The target was a bacterial SnoaL-like domain-containing protein.

Target sequence: MLKQLTQDYIKAFGTKDINAISNMLCTDFTLCDPEIKKNAVNGIQGKEACLKAMQGIFDGCKALNFKARNIFVCENTTLIEFSLQIDSVLLEGVDIIEWEKSNETFLMKELRAYLDMPKG

Starting nanobody, numbered sequentially along the chain: QLQLQESGPGLVKPSETLSLTCTVSGGSVSPWLTYWGWIRQPPGKGLEWIGHIDLFGNTKYNPSLENRVTISVDTSKNQFSLKLSSVTAADTAVYYCARGFRYYSRYDHRGQGTLVTVSS

Structure prediction before any mutation:
């Protein structure tokens, strides 16, 4: 189940489908970039703030392409080895998604994005 | 489409503070994974990085300028700013504001630039 839900998220993000993403998030969803914690432990907290941040990426580009090389599942955690093309910019790394059971499905509780270091 | 536009005085007297604002449209200064920066090009010279700031207020400055530079962000106005104190004729340049992604070595969007002349 979680592999399919993770593939659904990849498709929703890659097609800028903010409504589909919204239906996948816990109310208290957190979106983290762990490198930010050099100055403070920061994440964007709350579903609405996280959706606004994702919408900001969508609004700021013409072409968006989100791909998974691999998807791994361990208990209630999924991991995406990703590439994300935002117009001429290519970002690569790993998303770790913590899922929380909700009724007969799962919702995303936290996403931690670990980006590869710049090459060159 | 994301657009950045510099504004501020084109003429600044020596020893005063250069103050510029970058207004962002067609997107938001609040997306995650991004930083917002300033670069400049003195007449007949190459581009010089000044510094950048992220959504959480974390700054990094060019060591040669860091004692004179302040970069700040105002998410409510979708703006970020540059202040460079104690200017001299050497600070005459075209100033550009720019957006980059964390861990990506280049800015992917840049303003059109504004000339600032330091002269008495």
């Amino acid at each position: 189940m979680l592999k399919q839900l993770t593939q659904d998220y990849i498709k929703a993000f890659g097609t800028k489908d903010i409504n589909a993403i919204s239906n996948m998030l816990c109310t208290d969803f957190t979106l983290c970039d762990p490198e930010i914690k050099k100055n403070a432990v920061n994440g964007i907290q709350g579903k609405e703030a996280c959706l606004k941040a994702m919408q900001g990426i969508f609004d700021g580009c013409k072409a968006l392409n989100f791909k998974a090389r691999n998807i791994f599942v361990c208990e209630n955690t999924t991991l995406i080895e990703f590439s994300l093309q935002i117009d001429s910019v290519l970002l690569e790394g790993v998303d770790i998604i913590e899922w929380e059971k909700s009724n007969e499905t799962f919702l995303m509780k936290e996403l931690r994005a670990y980006l590869d270091m710049p090459k060159g | 489409q994301l657009q950045l536009q510099e504004s501020g005085p084109g003429l600044v007297k020596p020893s005063e503070t250069l103050s510029l604002t970058c207004t962002v449209s067609g997107g938001s200064v609040s997306p995650w994974l991004t930083y917002w920066g300033w670069i400049r090009q003195p007449p007949g010279k190459g581009l010089e990085w000044i510094g950048h700031i992220d959504l959480f207020g974390n700054t990094k400055y060019n060591p040669s300028l860091e004692n004179r530079v302040t970069i700040s962000v105002d998410t409510s106005k979708n703006q970020f700013s540059l202040k460079l104190s104690s200017v001299t004729a050497a600070d005459t340049a075209v100033y550009y504001c720019a957006r980059g992604f964390r861990y990506y070595s280049r800015y992917d969007h840049r303003g059109q630039g504004t000339l600032v002349t330091v002269s008495s």

All structures and changes in binding described here were computed, and none was measured.

In the first trial, with F101H in place, predicted binding was weaker than for the starting design. The binder's F101, in CDR3, had rested against target I86, V89 and L91, three aliphatic side chains presented by β-strand structure. With histidine the complex could not be placed with confidence, so there were no new contacts to compare. A smaller, more polar ring was probably a poor match for that greasy patch, and the starting design remained the current lead.

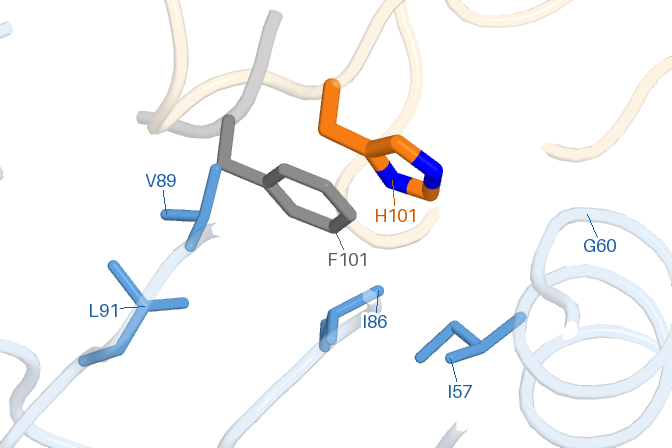
F101H, with the old side chain in gray, the new one in orange, and target I57, G60, I86, V89 and L91 in blue. These views use one predicted model apiece and draw its polar contacts as dashes; a bond that most other predictions lack is treated as absent in the text.

The computed effect of S30D, in CDR1, was neutral. Serine had only grazed target A53, and aspartate did little more, brushing target K52 and A53 without forming a salt bridge to the lysine. Nearby, the binder's W32 traded target F13 and M54 for A113. Position 30 looked too peripheral to profit from the negative charge, and the replacement was not kept.

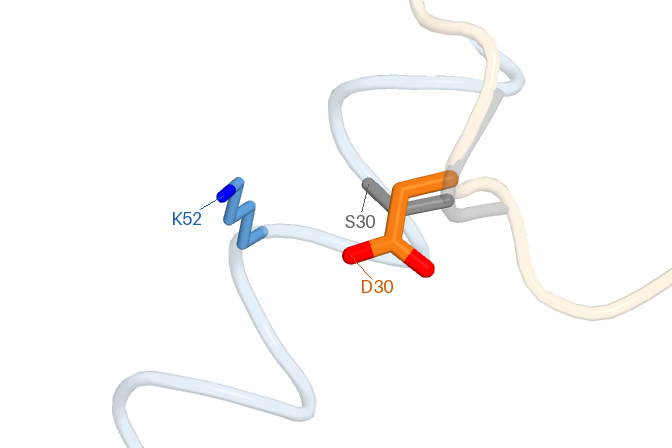
S30D, shown with target K52.

With R102I, the modelled association with the target seemed to deteriorate. This CDR3 arginine had formed a salt bridge with target D33 and leaned on target I36, whereas the isoleucine variant gave no reliable model of the complex. A short, branched hydrocarbon cannot pair with a carboxylate, so losing the charge was the likeliest cause.

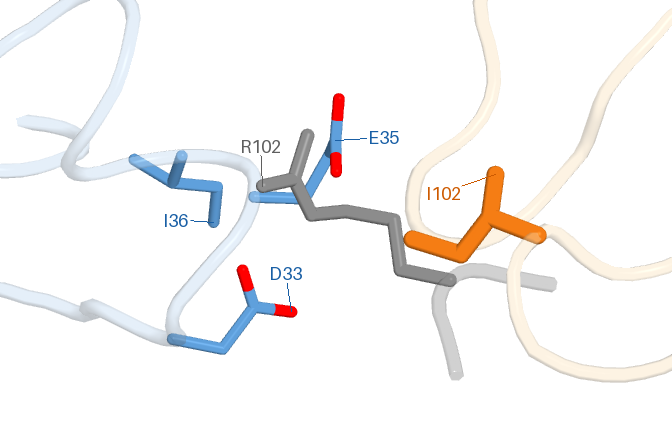
R102I near target D33, E35 and I36.

The R102K variant was predicted to be a better binder than the current lead. Lysine preserved the salt bridge to target D33 and let go of target I36. Taken with the isoleucine result, this suggested that the charge mattered more than the hydrophobic contact. The compact ammonium group may have fitted more easily than a broad guanidinium, though the contacts did not establish that. R102K was carried forward.

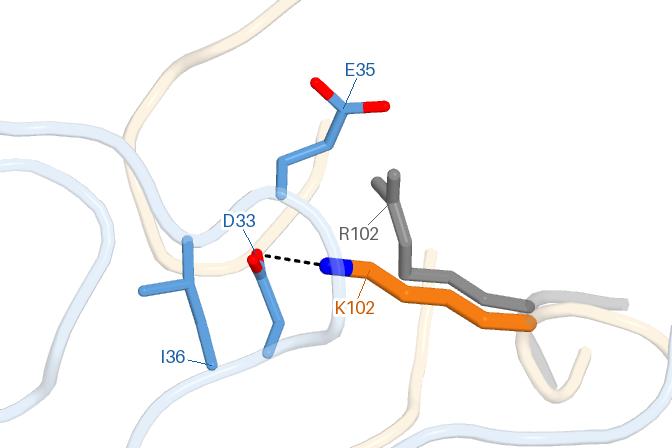
R102K beside target D33, E35 and I36.

The predicted effect of S30R was weaker binding. Like serine, arginine only skimmed target A53. The binder's W32 lost target M54, but gained packing against target A53 and I57 and a main-chain hydrogen bond with A53. These contacts did not explain the decline, and serine stayed at position 30.

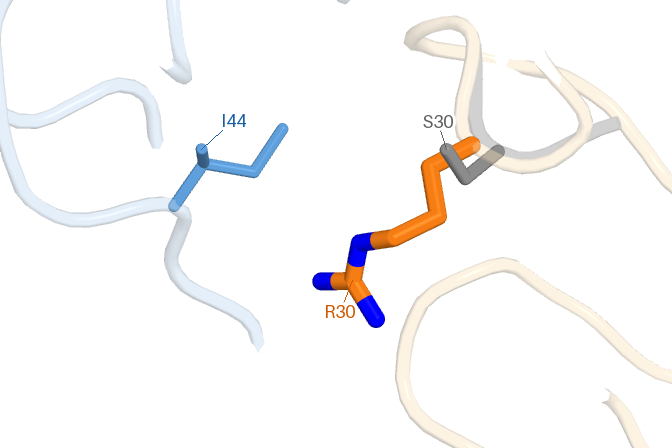
S30R, shown with target I44.

In the calculations, F101Y/Y104F was predicted to weaken binding. The pair added a hydroxyl to one CDR3 ring and removed one from another. Beforehand, the binder's F101 had covered target I86, V89 and L91, with its Y104 also lying on V89; afterwards, no dependable binding arrangement emerged. Pushing a hydroxyl into a nonpolar patch could have been costly, but the two replacements came together and neither could be blamed alone.

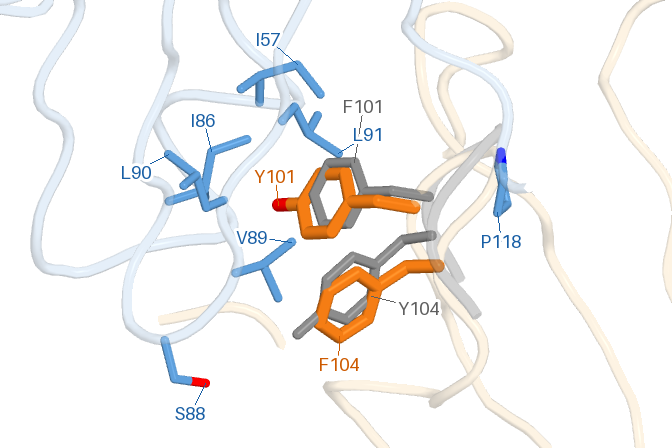
F101Y/Y104F with target I57, I86, S88, V89, L90, L91 and P118.

With P31A in place, predicted binding was far stronger than for the current lead. In that design, the CDR1 proline had made only glancing contact with target A53, whereas alanine settled against target G56. A glycine in a helix leaves a flat, exposed stretch of backbone that a methyl group can approach closely. The binder's neighbouring W32 gave up target F13 and M54, packed against target A53 and I57, and made a backbone-to-backbone hydrogen bond with A53.

Those same tryptophan gains had accompanied S30R, so they were unlikely to be the whole explanation. More plausibly, removing the proline ring relaxed the loop and let alanine and tryptophan fit the helix together. P31A joined R102K in the current lead.

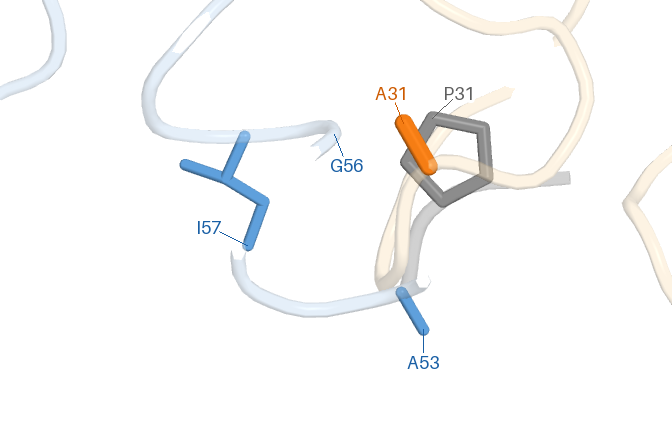
P31A alongside target A53, G56 and I57.

The predicted effect of W32F on binding was negative. The CDR1 tryptophan had spanned target A53 and I57 on the helix and L31, L111 and A113 on the strands. Phenylalanine retained most of this, including the backbone hydrogen bond, but lost target L111 and touched target C32 and D33 instead. The binder's K102 also picked up target L115. The larger indole probably filled the space between helix and strands more completely, and it was retained.

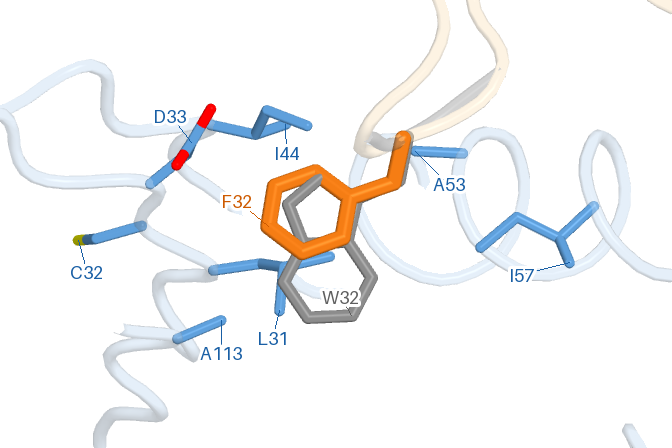
W32F among target L31, C32, D33, I44, A53, I57 and A113.

With Y104W, the association seemed to worsen in the model. Tyrosine had lain against target V89, and tryptophan kept that contact while extending to target L90. No lost contact accounted for the result. The bulkier ring may have been awkward for CDR3 to accommodate, but in any case covering more of the strand did not help.

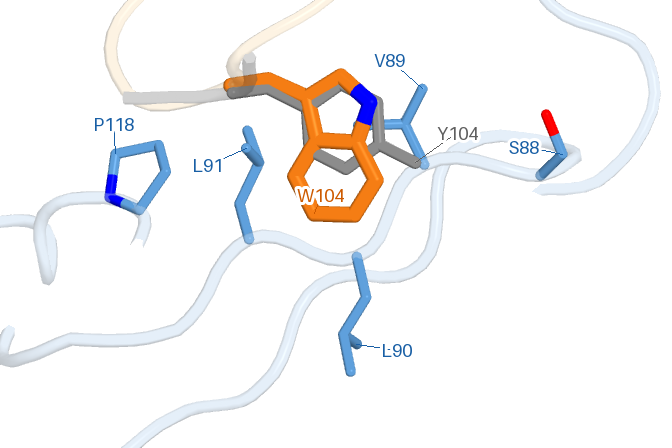
Y104W near target S88, V89, L90, L91 and P118.

The F101E variant was computed to be a far worse binder than the current lead. Of the three target residues under the phenyl ring, glutamate held only V89, losing I86 and L91. The whole binder shifted, with its W32 reaching target F13 and its L33 moving from target D33 to I57. A carboxylate is expensive to strip of water, and aliphatic side chains offer it nothing in return. As with histidine, the result pointed to a need for a nonpolar residue at 101.

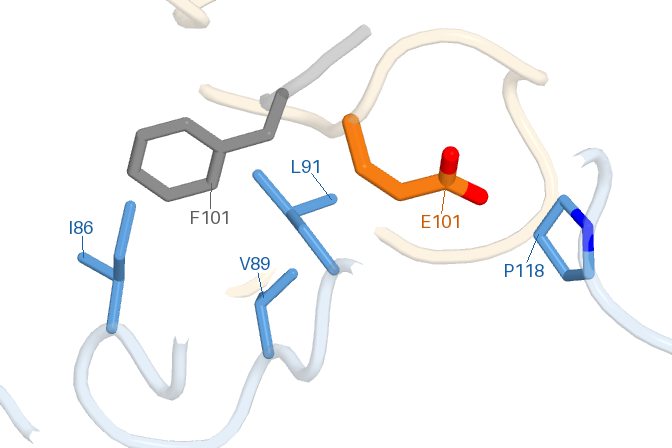
F101E with target I86, V89, L91 and P118.

The expected consequence of Y104M was weaker binding. Methionine kept target V89 and added L91 and P118. Elsewhere, the binder's L33 gained target I57 and its Y35 hydrogen-bonded to target E35, while its F56 lost target N42. Once again, a residue at 104 had reached more of the target than tyrosine and fared worse. Tyrosine's particular shape may have supported the loop, although the contacts gave no clear answer.

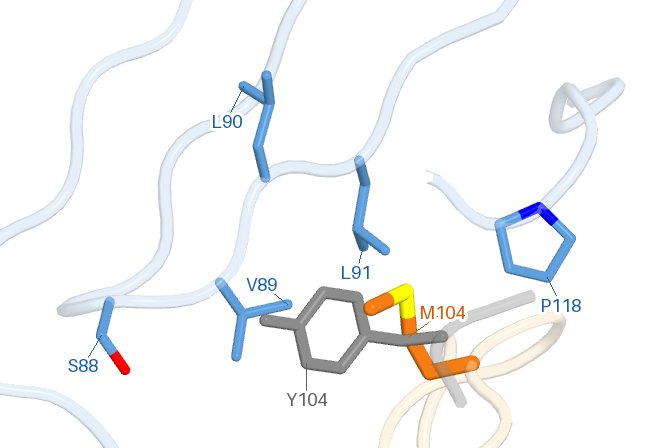
Y104M beside target S88, V89, L90, L91 and P118.

The double replacement K102R/Y103G was predicted to leave binding about unchanged. In the current lead, lysine bridged to both target D33 and E35; arginine kept both salt bridges and added packing against target D33 and L115. Glycine removed a ring that had rested on target L115 and D116, leaving only faint contacts with target L91 and the stretch from L115 to P118. In CDR1, W32 regained target F13 and M54, and the binder's L33 exchanged target D33 for I57. The replacements might each have been neutral or might have cancelled out, and the pair was not adopted.

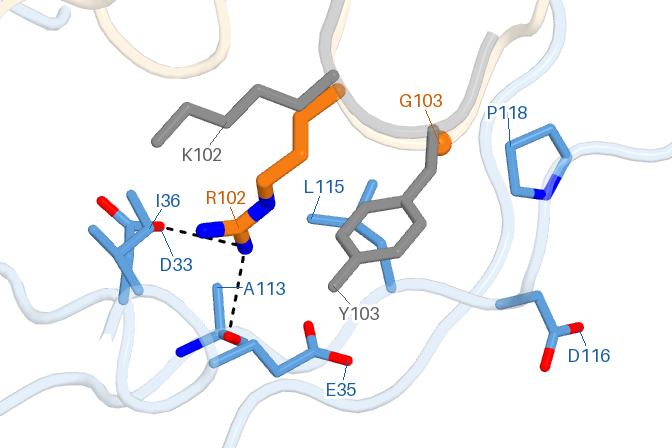
K102R/Y103G with target D33, E35, I36, A113, L115, D116 and P118.

With G26R/Y103G in place, computed binding was stronger than for the current lead. At position 26 in CDR1, arginine only brushed target D59 and G60, as glycine had. At 103, glycine again gave up the tyrosine's packing on target L115 and D116 for light contact with that region, and the binder's L33 gained target I57.

The arginine might have offered some longer-range attraction to target D59, though it made no salt bridge, and the glycine might have let CDR3 turn with less strain. Neither replacement was tested alone, so the credit could not be divided. Both were carried forward with P31A and R102K.

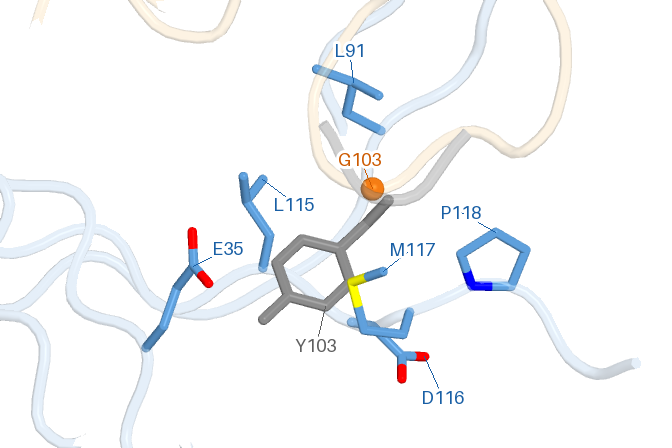
Y103G near target E35, L91, L115, D116, M117 and P118.

The modelled effect of R99N was strongly negative. This arginine, at the start of CDR3, had hydrogen-bonded to the backbone of target G60, whereas the much shorter asparagine made no persistent contact with the target. Losses spread across all three binder loops: L33 left target D33, N58 lost its hydrogen bond to target N42, and D108 came away from target V89. That pattern suggested that the long arginine both reached the target helix and helped hold the binding loops in position.

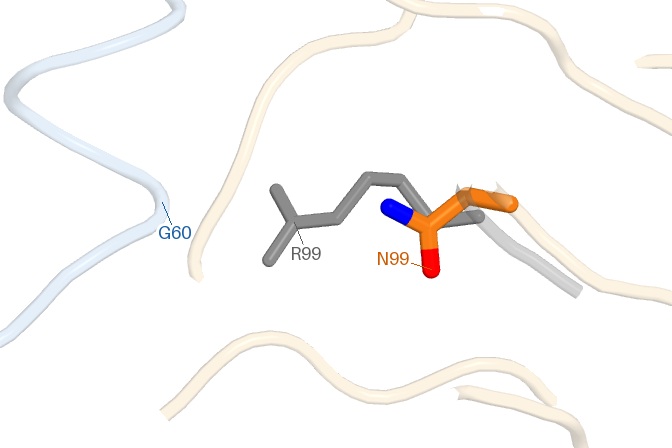
R99N, shown with target G60.

With L33M/G103N, the predicted association seemed to deteriorate. Leucine in CDR1 had touched target D33 and I57, and methionine went to target L115 instead. Asparagine hydrogen-bonded to the backbone of target L115 and D116 and packed against L115 and P118. Meanwhile the binder's A31 gained target I57, its W32 slid from target L111 and A113 to C32 and D33, and its N58 lost the hydrogen bond to target N42. The new hydrogen bonds apparently did not repay the rearrangement, which cost the same L111 contact as W32F had. Either replacement could have been responsible, and neither was kept.

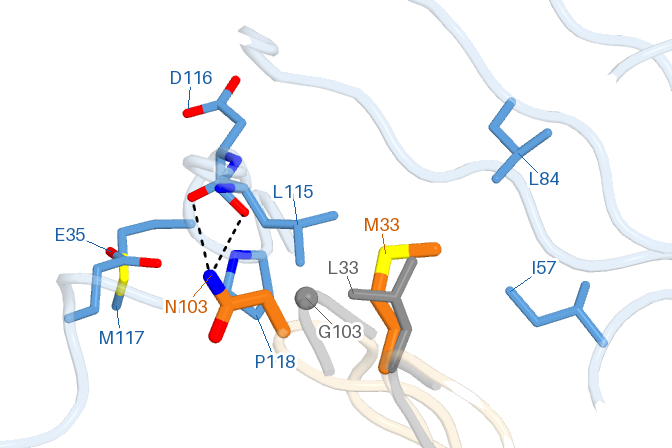
L33M/G103N with target E35, I57, L84 and L115 through P118.

On its own, K102R gave a variant predicted to bind less well than the current lead. Here lysine had packed against target D33 and formed a salt bridge with it. Arginine did the same, adding a salt bridge to target E35 and packing against target I36 and L115. The binder's W32 gained target M54, but its L33 lost target D33 and its N58 no longer hydrogen-bonded to target N42. The larger group may have won local contacts at its neighbours' expense. This agreed with the earlier R102K trial, and lysine stayed.

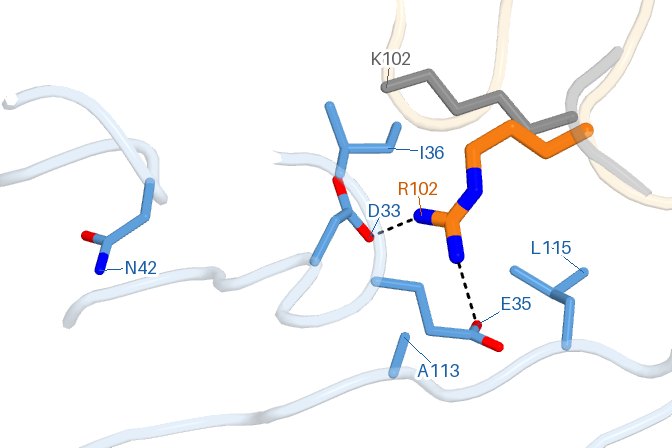
K102R among target D33, E35, I36, N42, A113 and L115.

The computed effect of Y35T was to weaken binding. This CDR1 tyrosine had only just reached target E35, and threonine made no lasting contact at all. The binder's W32 gained target M54, while its L33 lost target D33. So little direct contact was lost that an indirect role seemed more plausible, with the aromatic ring bracing the binder's own loops in a way that a small, branched residue could not.

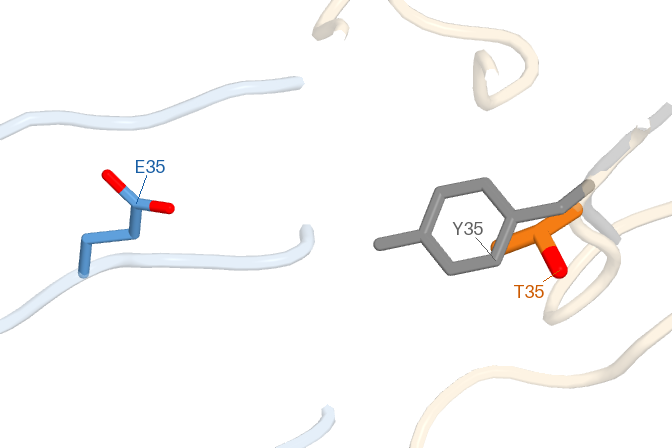
Y35T, shown with target E35.

In the calculations, G103M was predicted to reduce binding. Where glycine had hovered near target L91 and L115 through P118, methionine packed against target L115, D116 and P118, and the binder's K102 gained a salt bridge to target E35. The contacts alone did not explain the decline. Glycine may have allowed a backbone conformation that was less comfortable for methionine, and it was retained.

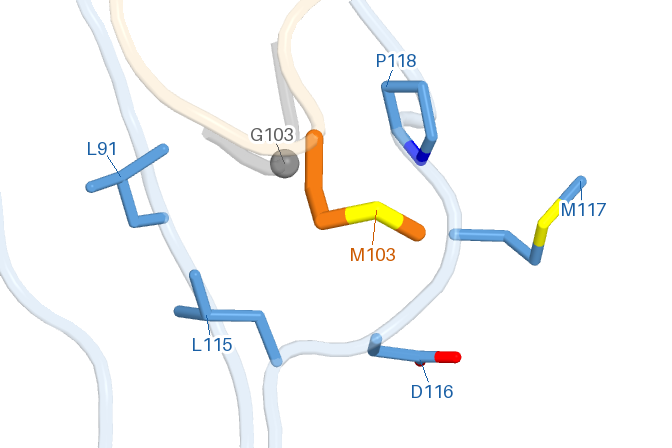
G103M beside target L91, L115, D116, M117 and P118.

The best design overall was G26R/P31A/R102K/Y103G, which was predicted to bind far better than the starting nanobody and had a confidently modelled interface.

Its sequence was: QLQLQESGPGLVKPSETLSLTCTVSRGSVSAWLTYWGWIRQPPGKGLEWIGHIDLFGNTKYNPSLENRVTISVDTSKNQFSLKLSSVTAADTAVYYCARGFKGYSRYDHRGQGTLVTVSS

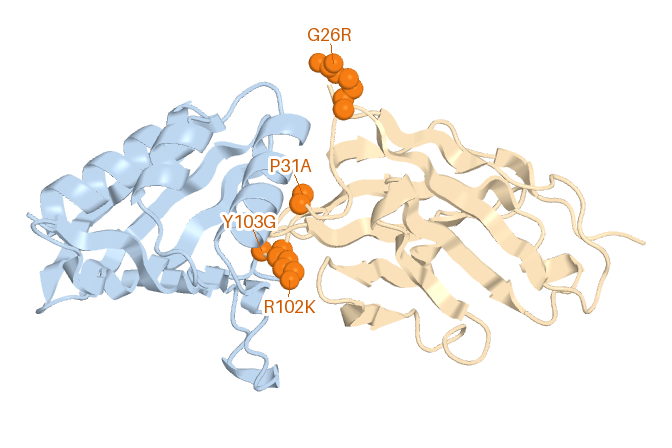
The whole final complex, with the target in pale blue, the binder in pale orange and the G26R/P31A/R102K/Y103G replacements as orange spheres.

The predictions favored a binder that covered two hydrophobic areas of this target with aromatic side chains. Tryptophan at binder position 32 lay between the helical residues F13, A53 and I57 and the strand residues L31, L111 and A113 of the target, with a backbone hydrogen bond to A53. Beside it, alanine at 31 suited the helix at target G56 much better than proline. Phenylalanine at 101 covered target I86, V89 and L91, where a polar ring was disfavored and an acid strongly so.

Among polar contacts, the models favored arginine at binder position 99, reaching the backbone of target G60, and lysine at 102, paired with target D33 and preferred over arginine. CDR2 added packing from L55 and F56 around target I44 and a hydrogen bond from N58 to target N42, although those binder positions were never varied. Tyrosines were best left at binder positions 35 and 104, a charge at 30 brought no benefit, and arginine at 26 with glycine at 103 was favored as a pair. The predictions also argued against choosing a side chain simply because it touched more of the target: arginine at 102, methionine at 103, and tryptophan or methionine at 104 all did so, and each, as a single replacement, weakened computed binding.